The target was a probable nicotinate-nucleotide adenylyltransferase from a Rhodobiaceae bacterium: MLFVDQGKQDHSDDILVHNDILPIKPKSKIGLFGGSFNPAHEWHFQVAKNALNELKLNKVIWLVSASNPLKKTEDLLDFHERFLSAKEIAISDDFFVSDFEKIYETKYSIETISKIMELYPDVSFVWIMGSDCAAEISQWKDWEKFINLIPIAIYPRPSFEIESNKLDLIKNNAKQIDLSSQENFSICKPPVITFIPGPMSDISSSQIRKVKDV

The starting design was a minibinder of 64 residues: MTIEELRRAVDDLFVRMAYRLYREFGREHGGHVTDAQISEFFAVMRKLRKAEREAFRRWAEAQQ

Structure prediction before any mutation:
């Protein structure tokens, strides 16, 4: 992207000094929404929008993955294409699509959040993920450390509803907070989880079928 | 400007256009856009993006 703002050739041909990669102010409440966005679609917008509103966040940072730890990098679109797709979906003044993982060369989410928290120590962070991802949390590198570093907000997905036993691992390793009784989830001491309310199964299935038909 | 540079410039303009169109869409609905309306907006944008990329591809191939 590019001619204008994309002059951030931070690591192209020139040596550049990175002052402030994320538009984060001290004492703010920030959602971190990691994903491959391969490509991004309107469900990602829904997740980020509901997280922003229900958790009362100042911004949601969309962290486009720099790599896939799985072997199938051929199935992963070029980083630029995924980044562009995320920018086309994340159309809100309260969203920021970031190439942080590419710039800092982090591979695993634990590395990414550790570095972000080091760079922005006076900020309250919440990790945002779908319940399908939460069901597989044990496959994440250092997942026990991960859930102890950052509050986690889970957006329920079809087949991974709040009551699903597929979520037993994360539920047994974190205190569940009810948003109706907690005004500031982002400052809760980990390990804590919450569930973000919002439209679910019927919309997701219809949207996938509608996109493929057109 | 090379074909590749033009591709990236059009991509940037598309993102900016999507942003502006969404803001106008919100104004037309009094700032209260439903989840269904959001999905419809992105469905339309996907169709426009697909059409633009196809037209660009055909044009670029004709330059060879």
């Amino acid at each position: 992207m590019l001619f204008v703002d994309q002059g951030k050739q931070d690591h192209s041909d020139d040596i550049l000094v990175h002052n402030d990669i994320l538009p984060i102010k001290p004492k703010s409440k920030i959602g971190l929404f990691g994903g491959s966005f391969n490509p991004a679609h309107e469900w990602h917008f829904q997740v980020a929008k509901n997280a922003l509103n229900e958790l009362k966040l100042n911004k949601v940072i969309w962290l486009v993955s720099a790599s896939n730890p799985l072997k199938k990098t051929e199935d992963l679109l070029d980083f630029h294409e995924r980044f562009l797709s995320a920018k086309e979906i994340a159309i809100s003044d309260d969203f920021f699509v970031s190439d942080f993982e590419k710039i800092y060369e982090t591979k695993y989410s634990i590395e990414t959040i550790s570095k972000i928290m080091e760079l922005y120590p006076d900020v309250s962070f919440v990790w945002i993920m779908g319940s399908d991802c939460a069901a597989e949390i044990s496959q994440w590198k250092d997942w026990e450390k991960f859930i102890n570093l950052i509050p986690i907000a889970i957006y329920p997905r079809p087949s991974f509803e709040i009551e699903s036993n597929k979520l037993d691992l994360i539920k047994n390793n974190a205190k569940q907070i009810d948003l109706s009784s907690q005004e500031n989830f982002s400052i809760c001491k980990p390990p804590v989880i919450t569930f973000i309310p919002g439209p679910m199964s019927d919309i997701s299935s219809s949207q996938i079928r509608k996109v493929k038909d057109v | 400007m090379t074909i590749e540079e033009l591709r990236r410039a059009v991509d940037d303009l598309f993102v900016r256009m999507a942003y502006r169109l969404y803001r106008e869409f919100g104004r037309e609905h009094g700032g209260h856009v439903t989840d269904a309306q959001i999905s419809e907006f992105f469905a339309v944008m996907r169709k426009l993006r697909k059409a633009e990329r196809e037209a660009f591809r055909r044009w670029a191939e004709a330059q060879q």

The site combined a nonpolar patch, formed by target F45, I89 and I91, with a charged border that included E42, K49, E88 and D93. Two binder helices lay across it, placing Y22, I38, F41 and F42 on the patch and D35, R46 and R49 against opposite charges. Every structure described here was computed, and every outcome was judged from the modelled interface rather than measured. Each trial altered the best design so far, called the parent sequence.

The first trial, D12→W, was predicted to be damaging. In the binder's first helix, D12 had made no lasting contact with the target. Tryptophan reached target I15, but the binder shifted and its V15 came away from target E88. Accommodating the large ring may have cost more than the new contact returned.

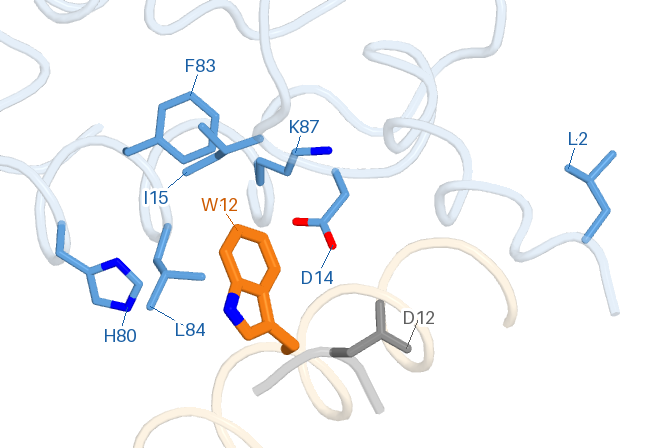
D12→W near target I15, L84 and K87, with the old side chain in gray, the new one in orange and target residues in blue. These views use one predicted model apiece and draw its polar contacts as dashes; some don't hold up in repeat predictions, and the text doesn't count them.

With R8→D, the design was expected to be a far weaker binder. The arginine, early in the first helix, had donated a hydrogen bond to target H80, and the variant could not be placed reliably on the target. Aspartate is shorter and opposite in charge, and either difference could have unsettled this end of the interface.

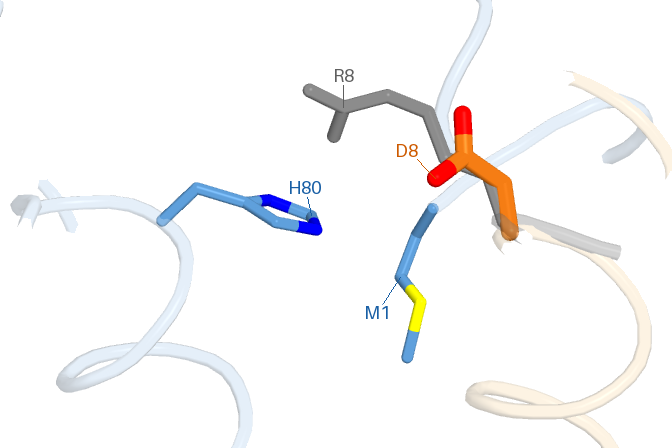
R8→D, overlaid on the parent pose, with target M1 and H80.

R16→Q/D35→K/K50→I was predicted to be severely damaging. Binder R16 had no regular partner and K50 only grazed target V214, whereas D35, in the second helix, paired with target K49, hydrogen-bonded to Q46 and rested against P199. No dependable complex emerged. Repulsion between the new lysine and target K49 was a plausible cause, although the changes were not separated.

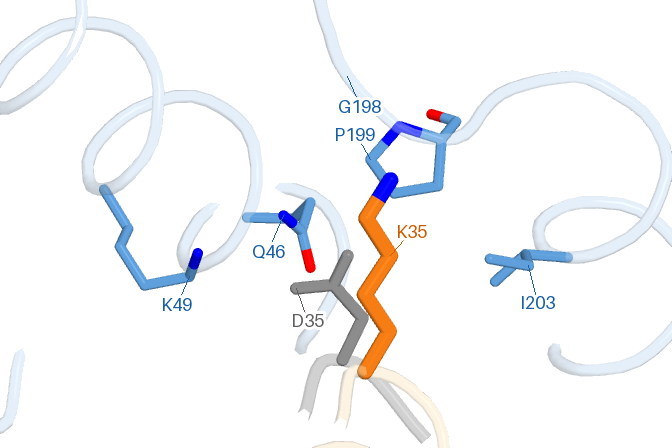
D35→K, overlaid on the parent pose, near target Q46, K49 and P199.

E40→P/F42→L, both in the second helix, gave what was expected to be a much weaker binder. Binder E40 had not engaged the target, but F42 had nestled among target E42, F45, I89 and I91. The variant's position was uncertain. Leucine may have underfilled the patch, or proline, which lacks a backbone hydrogen-bond donor, may have disrupted the helix.

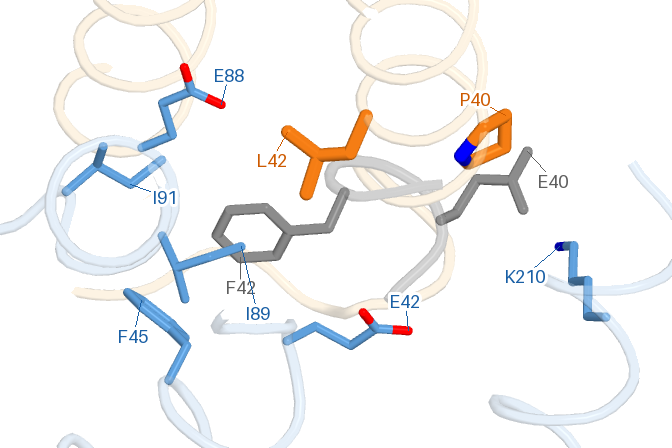
E40→P/F42→L, overlaid on the parent pose, with target E42, F45, I89 and I91.

The prediction for D12→F/R46→K/R49→N was also strongly damaging. Binder R46 and R49 had formed salt bridges with target E42 and E88, respectively, and the variant found no convincing placement. Lysine keeps the charge but lacks arginine's broad hydrogen-bonding group, while asparagine loses both charge and reach. Either could have contributed, as could the added bulk at position 12.

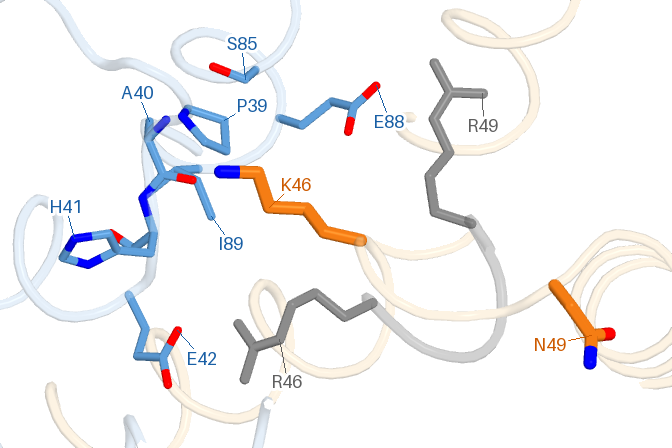
R46→K and R49→N, overlaid on the parent pose, near target E42 and E88.

F14→W was predicted to be advantageous, and the variant became the parent sequence. From the first helix, both rings lay against target E88, and after the change binder R46 also touched target I208. The larger indole may have covered the nonpolar stem of the glutamate more fully, since even a charged side chain offers carbon atoms for packing.

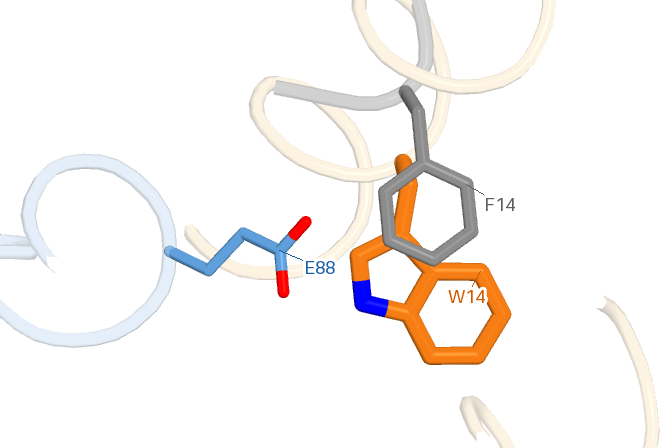
F14→W beside target E88.

D35→L/I38→H was expected to produce a far weaker binder than this new parent. It removed the binder carboxylate near target K49 and replaced the isoleucine that had leaned on target F45 and K49. The complex could not be modelled with confidence. A polar imidazole may have suited that packing role poorly, but neither change was tested alone.

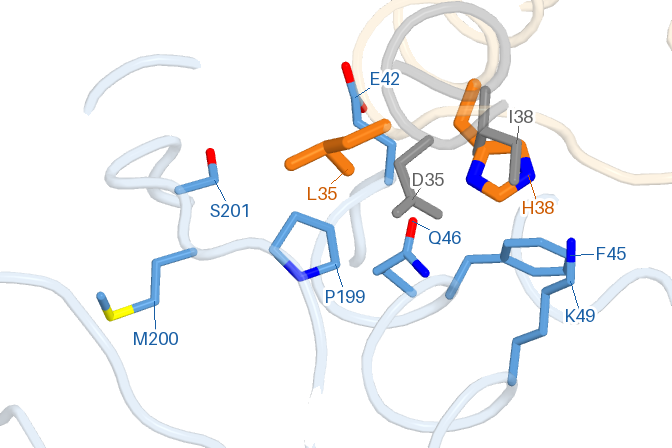
D35→L/I38→H with target F45, Q46, K49 and P199.

W14→A/Y19→K/R58→K was expected to yield a stronger binder, and all three changes were carried forward. Alanine gave up the contact with target E88, K19 kept tyrosine's contact with target I91 but not S92, and position 58 stayed off the interface. Elsewhere, binder R8 gained packing and a hydrogen bond with target H80, and Y22 reached target S92, while binder R46 and R53 parted from target I208 and E81, respectively. No single change could be credited for this mixed rearrangement.

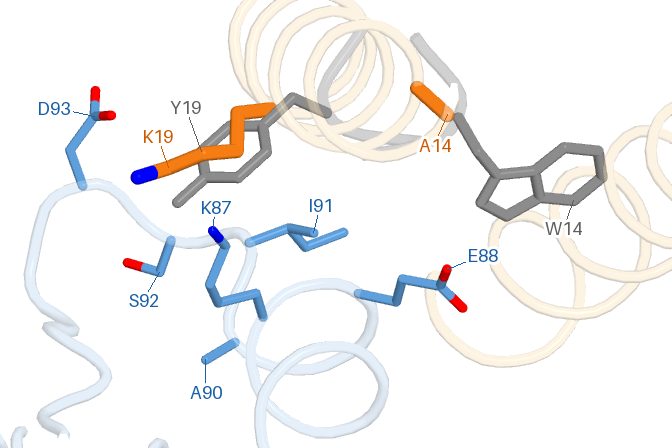
W14→A and Y19→K with target E88, I91, S92 and D93.

S39→E was predicted to be tolerated, with no gain to displace the parent sequence. This serine in the second helix had hydrogen-bonded to target E42, and glutamate put a negative charge beside that acid instead. The contacts did not explain why an apparently unfavorable exchange made so little difference.

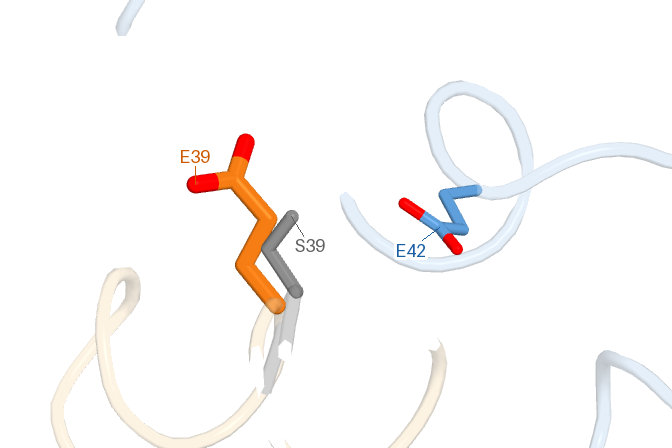
S39→E next to target E42.

The single change F42→I was predicted to be highly damaging. Isoleucine still met target E42, F45 and I89 but no longer reached I91. The binder moved, its R8 losing hold of target H80 and its R53 losing a salt bridge to target E88. Together with the earlier leucine variant, this suggested that nonpolar character was insufficient here and that the span of the phenyl ring helped seat the whole binder.

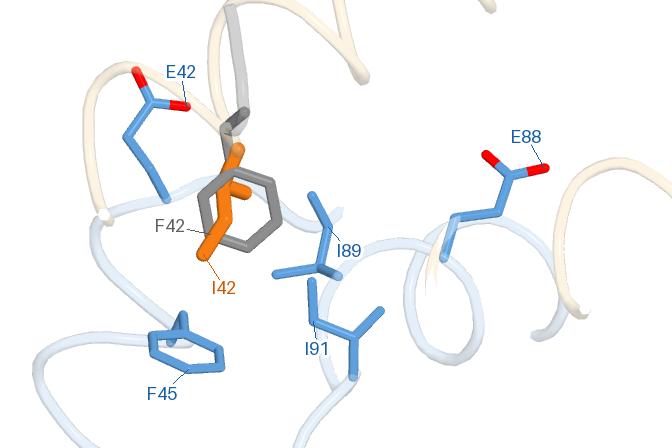
F42→I among target E42, F45, I89 and I91.

Y22→W left the expected binding about the same and was not retained. Tryptophan preserved the first helix's packing against target F45 and I91 while dropping the contact with S92. Either aromatic face seemed able to cover this side of the patch, with no need for the tyrosine hydroxyl.

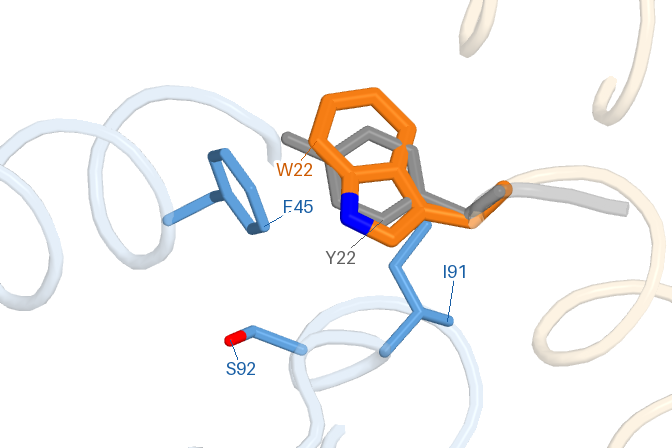
Y22→W with target F45, I91 and S92.

For Y22→H/R53→L, the expectation was a much weaker binder. Binder Y22 had covered target F45, I91 and S92, and R53 had paired with target E88; the variant had no well-defined binding position. Histidine, smaller and more polar than tyrosine or tryptophan, may have covered the patch poorly. Leucine could not form the salt bridge, however, so the cause remained unresolved.

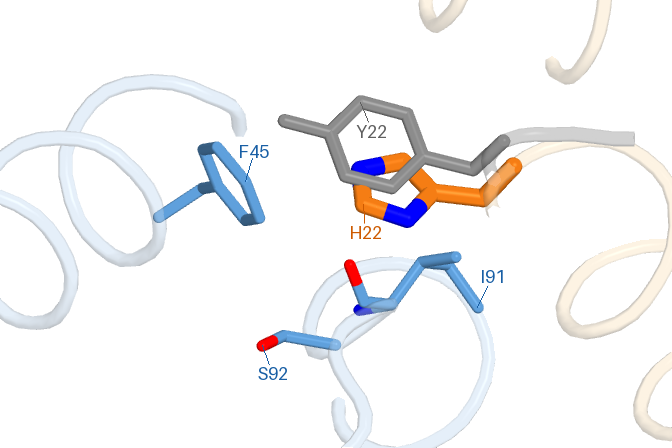
Y22→H near target F45, I91 and S92.

A14→W/G26→K was predicted to be advantageous and supplied the next parent sequence. Tryptophan restored the packing against target E88 that alanine lacked, while neither residue at position 26 held a target contact. The result agreed with the earlier benefit of W14 alone, though replacing a flexible glycine may also have steadied the first helix.

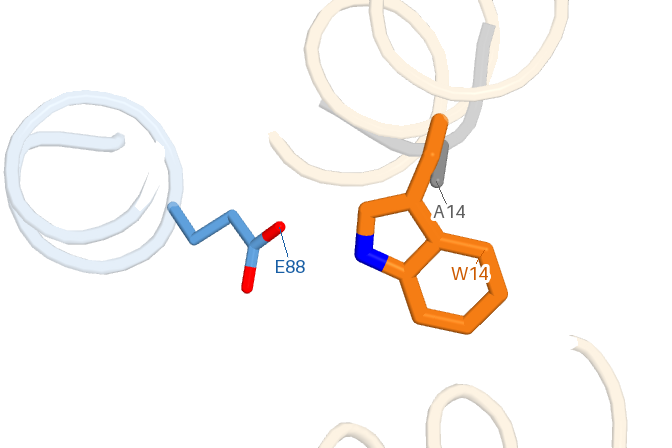
A14→W beside target E88.

In the second helix, A43→G was predicted to be tolerated, and the parent sequence stood. Alanine had only brushed target E42, and glycine made no persistent contact. The lost methyl group apparently contributed little to recognition.

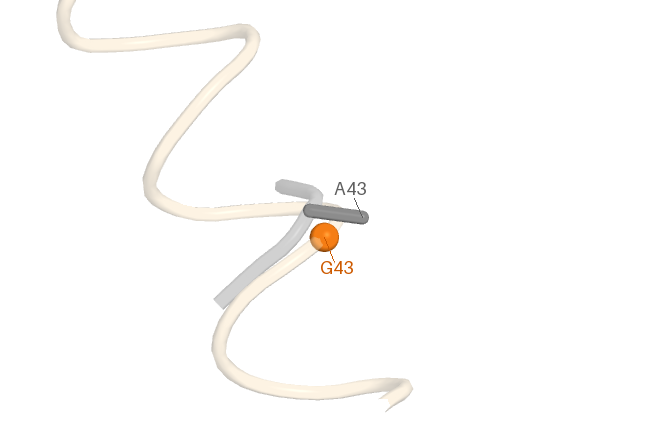
A43→G, with no target residue near enough to be drawn.

Q37→D was expected to make neither a stronger nor a weaker binder, and it was not kept. Neither side chain engaged the target from this position in the second helix, which probably explained why the added charge mattered little.

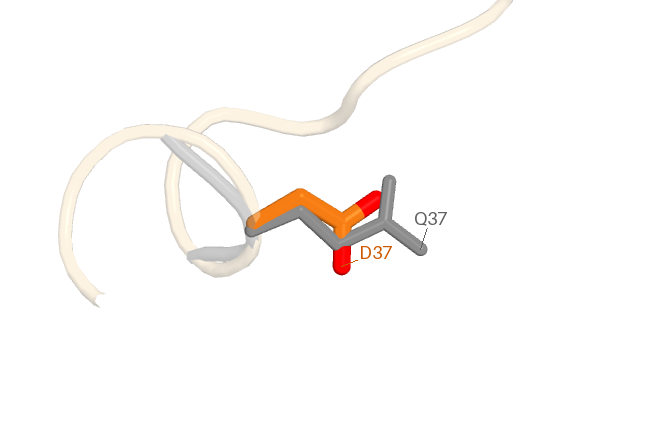
Q37→D, with the parent binder overlaid on the variant pose and no target residue within drawing range.

D35→F was predicted to be tolerated, leaving the parent sequence in place. The salt bridge with target K49 gave way to packing against target E42, W43, Q46, P199 and S201, while binder Y22 lost touch with target S92. The ring's packing may have offset the lost ion pair. An acid was thus dispensable here, so its removal alone was unlikely to explain the earlier combinations containing K35 or L35.

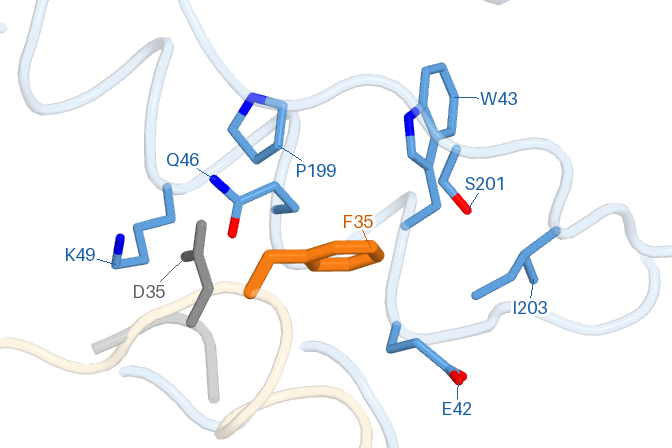
D35→F among target E42, W43, Q46, K49, P199 and S201.

With D12→A/R20→A/R53→K, expected binding was essentially unchanged, and none of the changes was adopted. Binder D12 had only skimmed target K87, and R20 had no stable partner. The binder shifted, and none of the new residues held a contact, so the bridge from position 53 to target E88 disappeared. That bridge appeared nonessential, at least in this combination.

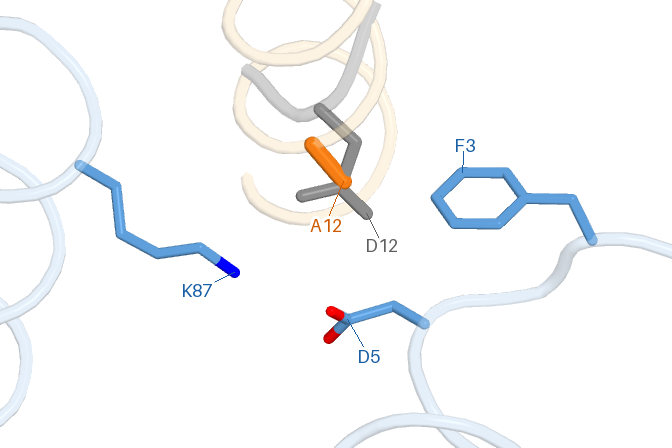
D12→A with target F3, D5 and K87.

R46→P was predicted to be damaging. The salt bridge to target E42 vanished, and new packing of binder D35 against target P199 and binder R49 against target E88 did not compensate. Proline may also have strained the second helix, so the loss could not be assigned to charge alone.

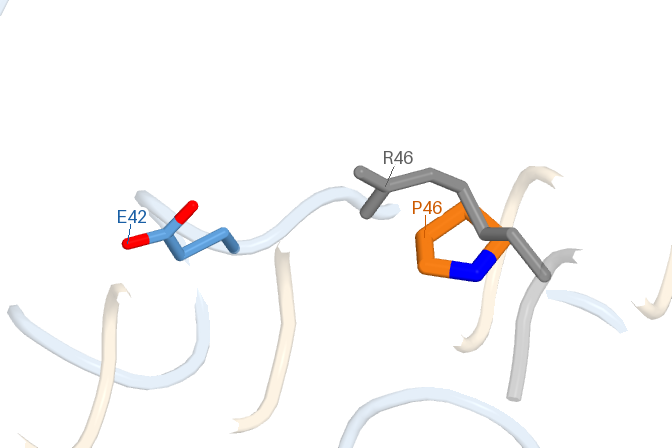
R46→P near target E42.

The best design overall carried F14→W/Y19→K/G26→K/R58→K relative to the start. Its interface was modelled with confidence, and it was expected to be a far stronger binder than the starting design: MTIEELRRAVDDLWVRMAKRLYREFKREHGGHVTDAQISEFFAVMRKLRKAEREAFRKWAEAQQ

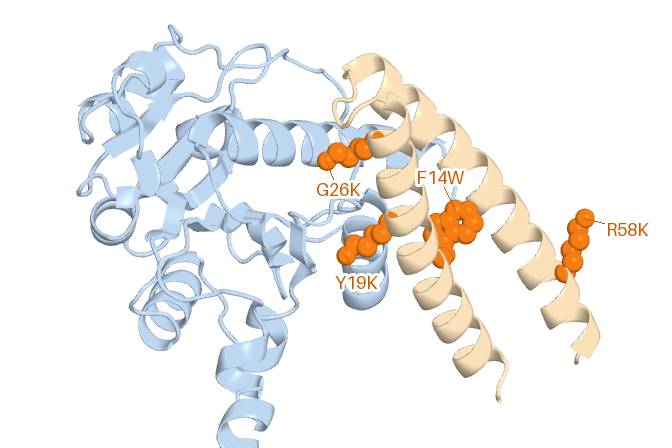
The final complex, with the target in pale blue, the binder in pale orange and side chains that differ from the start as orange spheres.

Taken together, the predictions favored a binder that covered target F45, I89 and I91 with large, well-fitted side chains. The clearest preference was for phenylalanine at binder position 42. Around it lay I38, F41 and K19, with either tyrosine or tryptophan serving at position 22. Along the first helix, binder D11 and V15 rested on target L84 and K87, and tryptophan was preferred to phenylalanine at position 14, against target E88.

At the border, the favored design offered complementary charges: binder R46 to target E42, R49 and R53 to target E88, R23 to target D93, K50 to target D213, and D35 to target K49. Not every pair was needed, since position 35 accepted phenylalanine and the bridge from position 53 could be lost. The predictions argued against isoleucine at binder position 42, aspartate at 8, tryptophan at 12 and proline at 46. Less certainly, because these came only in combinations, they also disfavored histidine on the nonpolar patch and lysine facing target K49.